# Fitting a nanobody to a helix and its neighboring loops

The site on UPF0102 protein CL816_08640, from Legionellales, poses a problem of mixed chemistry. Along one helix, histidines sit among nonpolar side chains, while nearby loops present charged, polar and aromatic groups. A binder has to cover the greasy patches without leaving buried polar atoms short of partners.

Target sequence: MPSPRQDQGYYVEQQAKRFLKKKGFIYLSQHFQCRFGEIDLIMKDGDTLVFVEVRSRQLSSYSNALESISLNKQRKLIKAIHVYLHSHQLPHLTDCRIDIVGKDGSNKLYWIQNALEVQY

Starting nanobody: QVQLQESGGGLEQAGDSLRLSCAASGLTFGINYIGWFRQAPGKEREFVAYIILELGLTYYTNSVKGRFTISRDNAKNTVYLQMNSLKPEDTAVYYCARRSGIRLGGGGPPYYYWGQGTQVTVSS

Predicted starting complex, target first:
């Protein structure tokens, strides 16, 4: 049985998945894990592969989700994305992006499209 | 600027081995794909293998799988192609190529930076 904390994380992830499906996204996978990191949700928006970072609510007063994601977490996510593309033999997939979905302190969903960019 | 210098080409007989080197400079922070391509006379340049430097992940075209091994020097930005059980059809100019990781949110083919090439000739 998952812990209360794990149940809370699953709940927010399911809300994010339903929210994005309502926006027309197609669900592909969730909880992709590798030795370098993990990806919460993998969706498609048309022809674009969307890697979604799901943020569980924290006791933080910050409203900017980008400021709350450490550089180390960002690097792990980017590495996991490259592992996913490698293992699916998609290194030439032309359109990808990283979105963030989470809940703020007022229990409302927020969605930041194209939240992280990978430079060459 | 990204600069790539291949070395190690030569004349070999079928069944022999050869090790190519690619010295890379000017690599960017993040994820770097370094690969080998080859071009036989009268043919288009074809992909051989790549390594994702930061992750140690490798991929090979079917015709070289099991015979060629791509690796890196942990201390230097040098990538190797160990070519075992050489065949005459492996005869080509071999090019080292580099690209940054995927371009998230952008379209189009990846950019490749190319070395000048090194000749490998395999006689029967």
């Amino acid at each position: 049985m998952p812990s209360p904390r794990q149940d809370q994380g699953y709940y927010v992830e399911q809300q994010a998945k339903r929210f994005l499906k309502k926006k027309g996204f197609i669900y592909l996978s969730q909880h992709f894990q590798c030795r370098f990191g993990e990806i919460d949700l993998i969706m498609k928006d048309g022809d674009t592969l969307v890697f979604v970072e799901v943020r569980s609510r924290q006791l933080s007063s910050y409203s900017n989700a980008l400021e709350s994601i450490s550089l180390n977490k960002q690097r792990k996510l980017i590495k996991a994305i490259h592992v996913y593309l490698h293992s699916h033999q998609l290194p030439h997939l032309t359109d990808c992006r990283i979105d963030i979905v989470g809940k703020d302190g007022s229990n409302k969903l927020y969605w930041i499209q194209n939240a992280l960019e990978v430079q060459y | 600027q990204v600069q790539l210098q291949e070395s190690g080409g030569g004349l070999e007989q079928a069944g022999d081995s050869l090790r190519l080197s690619c010295a890379a400079s000017g690599l960017t922070f993040g994820i770097n794909y370094i690969g080998w391509f080859r071009q036989a006379p009268g043919k288009e340049r074809e992909f051989v293998a790549y390594i994702i430097l930061e992750l140690g992940l490798t991929y090979y075209t079917n015709s070289v799988k099991g015979r060629f091994t791509i690796s890196r020097d942990n201390a230097k930005n040098t990538v190797y192609l160990q070519m075992n059980s050489l065949k005459p059809e492996d005869t080509a100019v071999y090019y080292c190529a580099r690209r940054s990781g995927i371009r998230l949110g952008g379209g189009g083919p990846p950019y490749y930076y190319w070395g000048q090439g090194t000749q490998v000739t395999v006689s029967s």

Numbering is sequential along each chain rather than by an antibody scheme. All structures and outcomes here are computed, not measured, with each effect judged from a predicted interface.

At the start, the nanobody uses all three binding loops, CDR1 to CDR3. Its Ile31, Tyr33 and Ile102 gather around target His82, while its Tyr50 and Leu57 meet target His86, one helical turn along. Each trial alters the running best, initially this design.

## Trial 1: Phenylalanine for Leu57 and Tyr112

With phenylalanine in place of both Leu57 in CDR2 and Tyr112 in CDR3, the nanobody is predicted to bind far more weakly. Leu57 ordinarily rests against target Val83 and His86, while Tyr112 only grazes target His92. A rigid ring may fit the helix poorly, but the variant cannot be placed reliably, and neither swap can be blamed alone. Both are dropped.

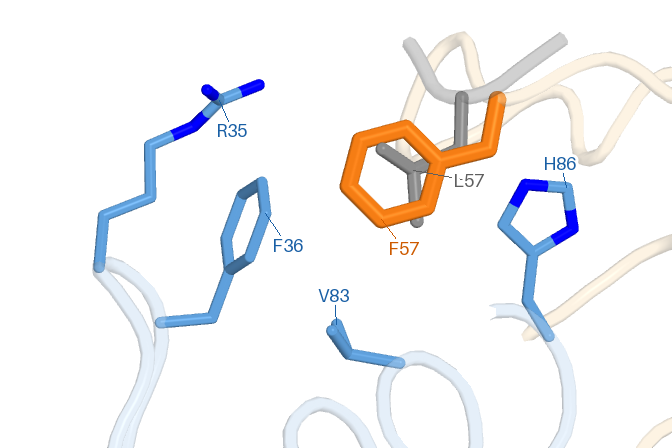
Phenylalanine (orange) in place of Leu57 (gray), with target Arg35, Phe36, Val83 and His86 (blue). Throughout, dashed lines are the polar contacts of just the one model drawn; the text counts only contacts that most of the models share.

## Trial 2: Proline for Tyr111

Proline in place of Tyr111 in CDR3 is computed to be favorable. Neither residue holds a steady contact with the target, so contacts do not explain the gain. Proline restricts backbone rotation and may help the loop keep a useful shape. Pro111 joins the running best.

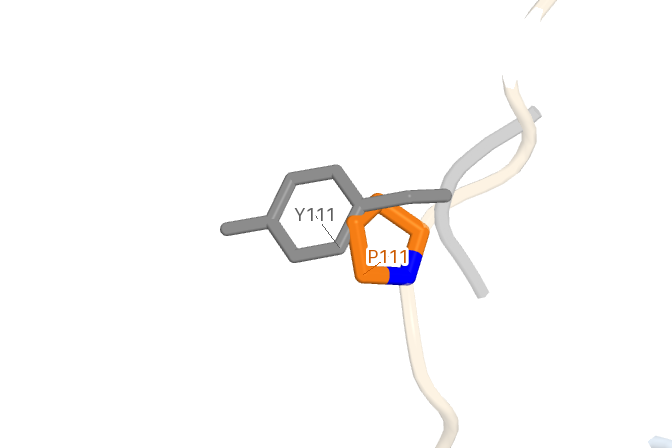
Proline in place of Tyr111, with no target residue near enough to draw.

## Trial 3: Serine for Tyr50

Serine in place of Tyr50 in CDR2 brings a predicted loss. The tyrosine hydrogen-bonds to target His86 and lies against both it and Pro91. Serine keeps a hydroxyl but makes no lasting contact, probably because it is too short. Binder Tyr59 moves from target Gln89 to His86, apparently without compensating. Tyr50 stays.

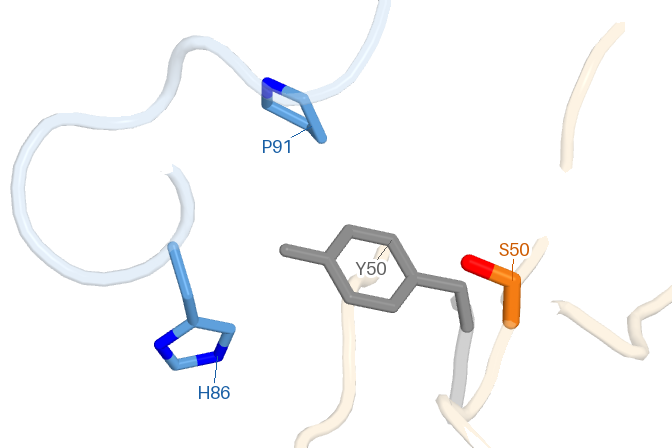
Serine in place of Tyr50, with target His86 and Pro91.

## Trial 4: Aspartate for Tyr59, serine for Gly106

Aspartate in place of Tyr59 in CDR2, with serine in place of Gly106 in CDR3, leaves predicted binding about the same. Tyr59 packs against and hydrogen-bonds to target Gln89, whereas aspartate merely brushes Gln89 and His86. Ser106 gives up glycine's faint contacts, and binder Ile102 loses target Leu85. These contacts seem dispensable here, but neither swap is kept.

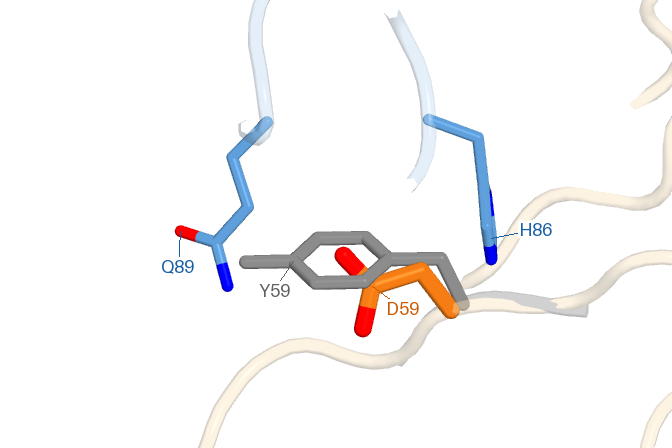
Aspartate in place of Tyr59, with target His86 and Gln89.

## Trial 5: Tryptophan for Phe29, proline for Gly107

Tryptophan in place of Phe29 in CDR1 and proline in place of Gly107 in CDR3 are together computed to be neutral. The larger ring settles against target Arg75, while the proline stays clear of the target. Binder Ile102 gains a backbone hydrogen bond to target Tyr120, but binder Leu104 loses target Arg97. The changes may cancel, and the running best stands.

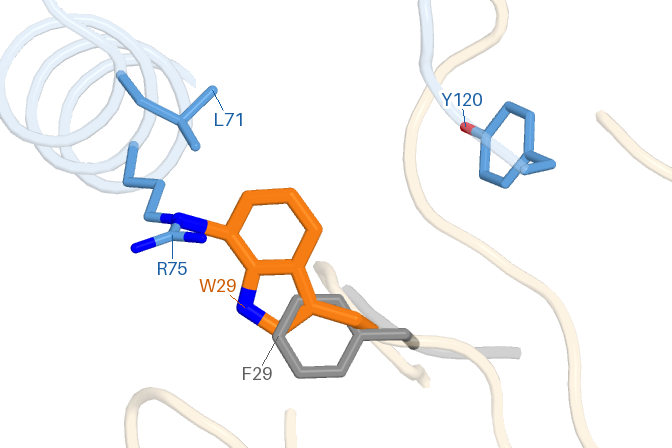
Tryptophan in place of Phe29, with target Leu71, Arg75 and Tyr120.

## Trial 6: Arginine for Ile31

Arginine in place of Ile31 in CDR1 causes a large predicted loss. Isoleucine offers target His82 a compact nonpolar surface, and with arginine no dependable binding arrangement emerges. A long, positive side chain may be hard to accommodate near target Arg75 and Lys79, which share its charge. Ile31 is retained.

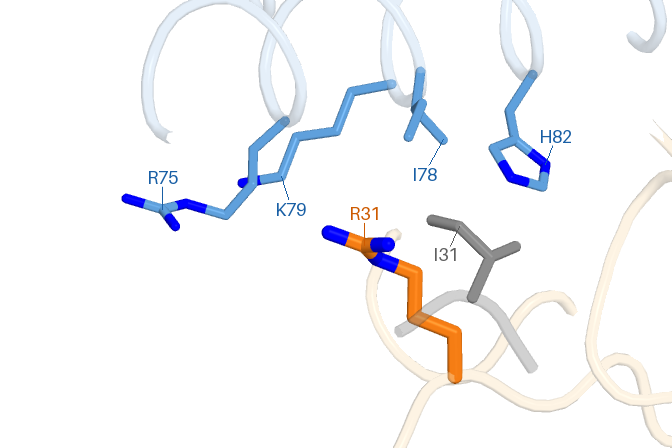
Arginine in place of Ile31, with target Arg75, Ile78, Lys79 and His82.

## Trial 7: Leucine for Ile102, glutamate for Gly108

With leucine in place of Ile102 and glutamate in place of Gly108, both in CDR3, the modelled interface improves. Isoleucine contacts target His82, Leu85 and Cys96. Leucine instead nestles against Ile81 and His82, and the position's backbone hydrogen bond switches from target His82 to Gln119.

Further along the loop, binder Arg103 now pairs backbone to backbone with target Cys96, and binder Gly106 gains a backbone hydrogen bond to target Asp95. Leucine branches farther from the backbone than isoleucine, which may let the loop settle differently. Glu108 has no steady target partner, although this trial alone cannot divide the credit. Both swaps are carried forward.

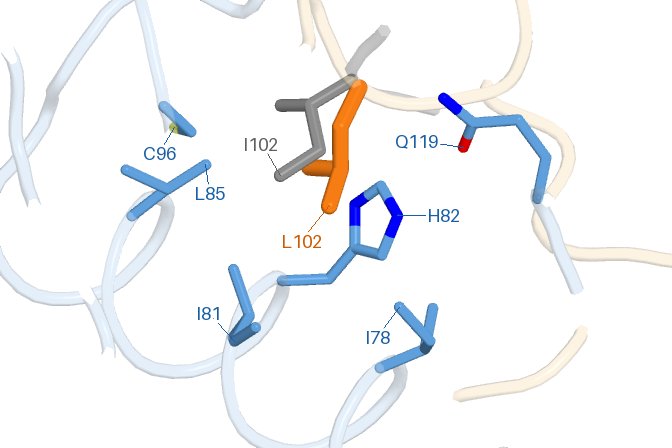
Leucine in place of Ile102, with target Ile81, His82, Leu85, Cys96 and Gln119 among the residues shown.

## Trial 8: Lysine for Gly30, arginine for Ile52

Lysine in place of Gly30 in CDR1, plus arginine in place of Ile52 in CDR2, is computed to be strongly unfavorable. Beforehand, Gly30 skims target Tyr120 and Ile52 leans on target His86. Afterward, the model is too uncertain to assign contacts. Added bulk or positive charge at either position could be responsible, and both swaps are discarded.

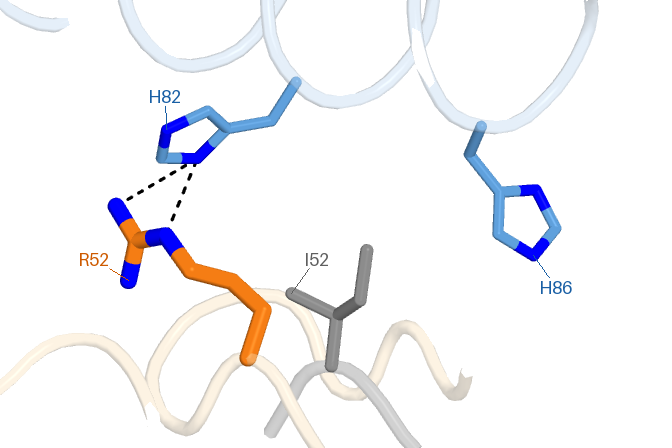
Arginine in place of Ile52, with target His82 and His86.

## Trial 9: Isoleucine for Leu102

With isoleucine back in place of Leu102, the nanobody is predicted to bind more weakly. The side chain returns from target Ile81 to Leu85 and Cys96, still touching His82, and CDR3 loses its backbone hydrogen bonds to target Gln119, Cys96 and Asp95. Because binder Glu108 remains, this trial isolates position 102: even between isomers, shape matters. Leucine stays.

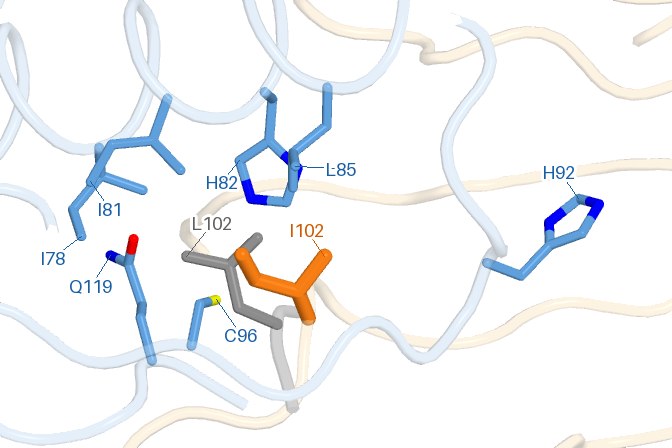
Isoleucine in place of Leu102, with target residues including Ile81, His82, Leu85 and Cys96.

## Trial 10: Threonine for Gly101, glycine for Leu102

Given threonine in place of Gly101 and glycine in place of Leu102, the modelled interface deteriorates. Glycine has no side chain to cover target Ile81 and His82, and threonine hardly reaches target Tyr120. The binder shifts, with CDR3 exchanging its backbone pairing at target Cys96 for bonds to Val118 and Tyr120. Losing leucine is a plausible cause, though threonine may contribute. Neither swap is adopted.

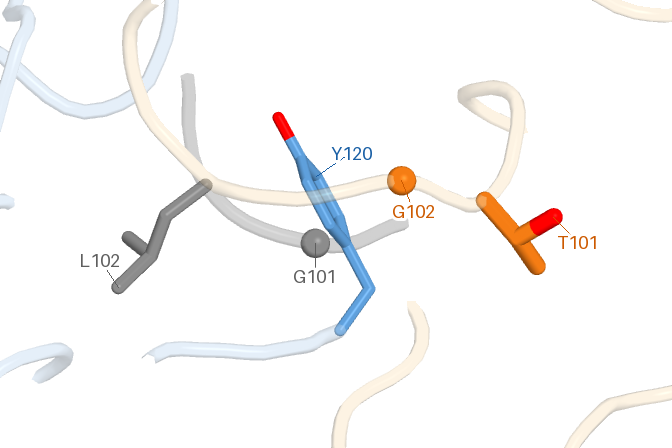
Glycine in place of Leu102 and threonine in place of Gly101 near target Tyr120, with the old binder overlaid on the new pose.

## Trial 11: Tryptophan for Tyr33, aspartate for Thr58

Tryptophan in place of Tyr33 in CDR1 and aspartate in place of Thr58 in CDR2 produce a large predicted loss. Tyr33 both hydrogen-bonds to and presses against target His82, whereas tryptophan lies against His92. Position 58 stays at the fringe of target His86, but binder Tyr50 loses its hydrogen bond to that histidine. Disturbing both helix histidines likely explains the result, and the pair is dropped.

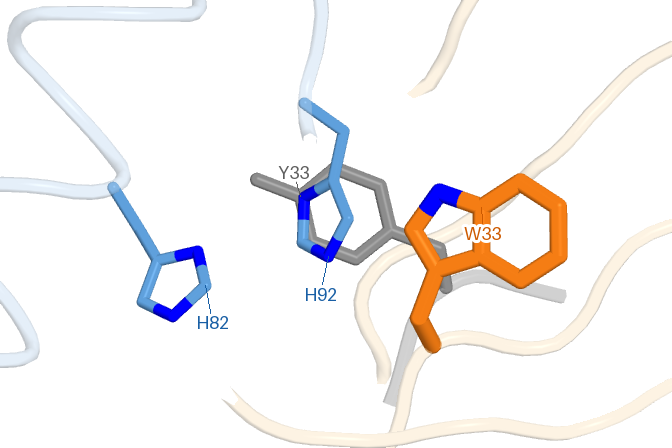
Tryptophan in place of Tyr33, with target His82 and His92.

## Trial 12: Isoleucine for Leu102, serine for Gly107

Isoleucine in place of Leu102, now with serine in place of Gly107, is computed to be unfavorable. Isoleucine keeps target His82 but loses Ile81 and the bond to Gln119, while position 107 has no lasting target contact either way. New contacts elsewhere, including binder Leu104 on target Ile98, apparently fall short. This agrees with trial 9, and the running best is unchanged.

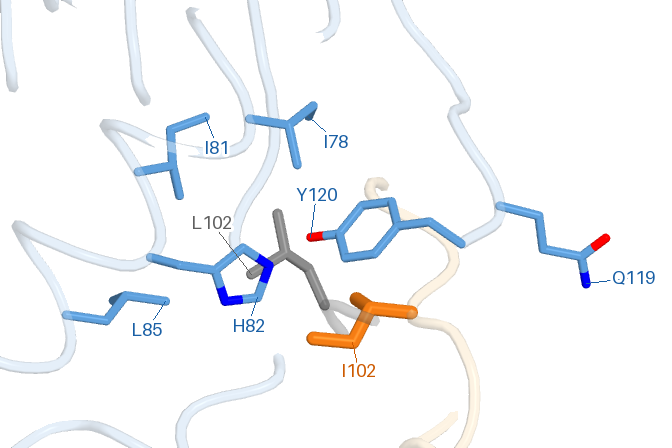
Isoleucine in place of Leu102, with target residues including Ile81, His82, Gln119 and Tyr120.

## Trial 13: Methionine for Gly30, lysine for Arg99

Methionine in place of Gly30 in CDR1 and lysine in place of Arg99 in CDR3 make little difference to predicted binding. Methionine reaches target Arg75 and Ile78. Lysine touches and hydrogen-bonds to target His92, whereas Arg99 has no steady partner in the running best. Ordering two flexible side chains, and losing binder Gly106's bond to target Asp95, may offset these additions. Neither swap is kept.

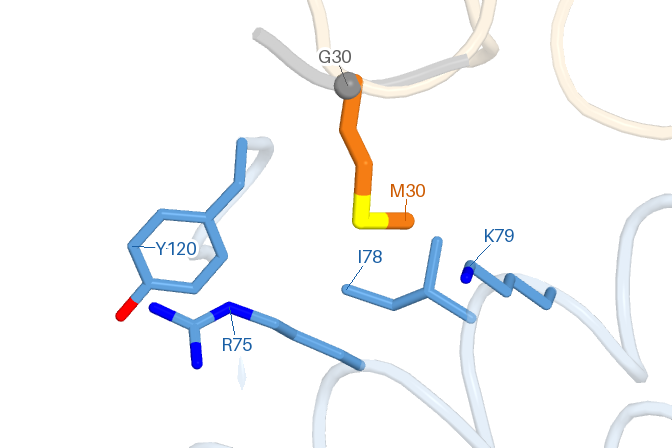
Methionine in place of Gly30, with target Arg75, Ile78, Lys79 and Tyr120.

## Trial 14: Asparagine for Tyr112

With asparagine in place of Tyr112 in CDR3, the modelled interface deteriorates sharply. Neither residue steadily touches the target, yet the binder shifts and its Tyr50 loses hold of target His86. Tyr112 may therefore support the nanobody's own binding surface in a way a small amide cannot. The tyrosine stays.

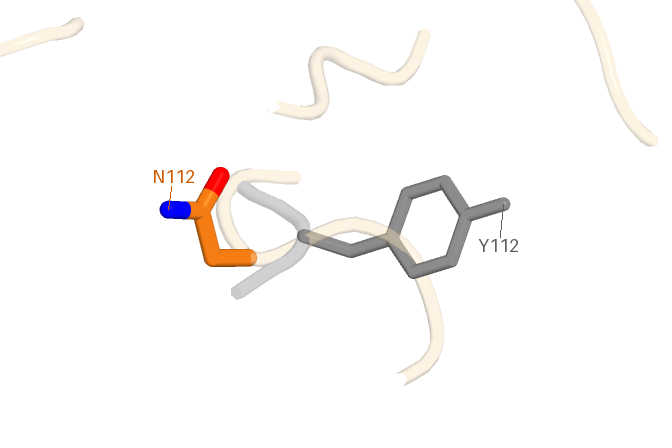
Asparagine in place of Tyr112, with the old binder overlaid on the new pose and no target residue near enough to draw.

## Trial 15: Asparagine for Tyr59, glutamine for Arg99

With asparagine in place of Tyr59 in CDR2 and glutamine in place of Arg99 in CDR3, the nanobody is predicted to bind more tightly. Asn59 gives up packing against target Gln89. Gln99, unlike the arginine, rests against and hydrogen-bonds to target His92, which also gains packing from binder Tyr33 and a backbone hydrogen bond from binder Gly101.

A neutral amide may suit this histidine better than the lysine of trial 13, but the accompanying swaps differ, so glutamine cannot take sole credit. Both swaps are carried forward.

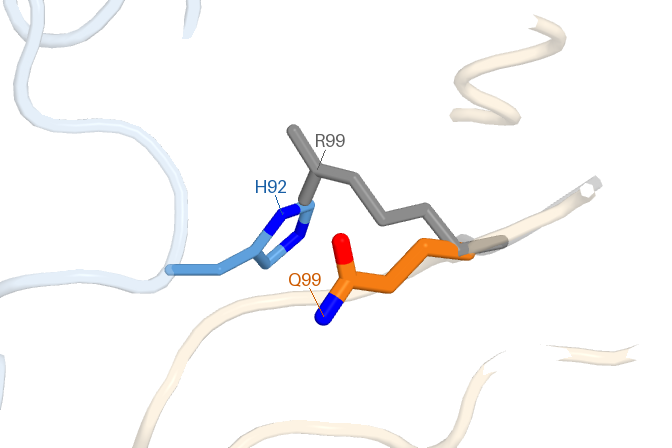
Glutamine in place of Arg99, with target His92.

## What this target wants from a binder

The overall best design comes from trial 15 and carries Asn59, Gln99, Leu102, Glu108 and Pro111. It is predicted to bind far more tightly than the start, with a confidently modelled interface.

Final nanobody: QVQLQESGGGLEQAGDSLRLSCAASGLTFGINYIGWFRQAPGKEREFVAYIILELGLTNYTNSVKGRFTISRDNAKNTVYLQMNSLKPEDTAVYYCARQSGLRLGGGEPPPYYWGQGTQVTVSS

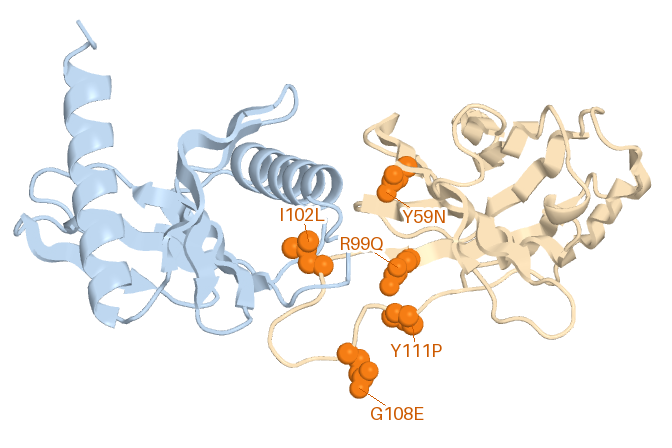
The final complex, with the target pale blue, the binder pale orange and the changed side chains as orange spheres.

The predictions favor a binder that surrounds the target's histidines with both packing and hydrogen bonds. Binder Tyr33 and Tyr50 supply a ring and a hydroxyl to target His82 and His86, respectively, flanked by the binder's aliphatic Ile31, Ile52 and Leu57. Binder Gln99 offers an amide to target His92.

In CDR3, the predictions favor leucine over isoleucine at 102. This goes with a loop shape in which binder Arg103 and Gly105 pair with the backbone of target Cys96, and Arg103 forms a salt bridge with target Asp95. Binder Pro111 and Tyr112 are also favored, probably as structural support.

The predictions argue against arginine at binder position 31, serine at 50 and asparagine at 112. Paired swaps cast less certain doubt on arginine at 52, larger rings at 33 or 57, and glycine at 102. Extra contacts from positions 29 and 30 come with no predicted gain in the pairs tried, so preserving the fit around the histidines appears to matter more than enlarging the interface.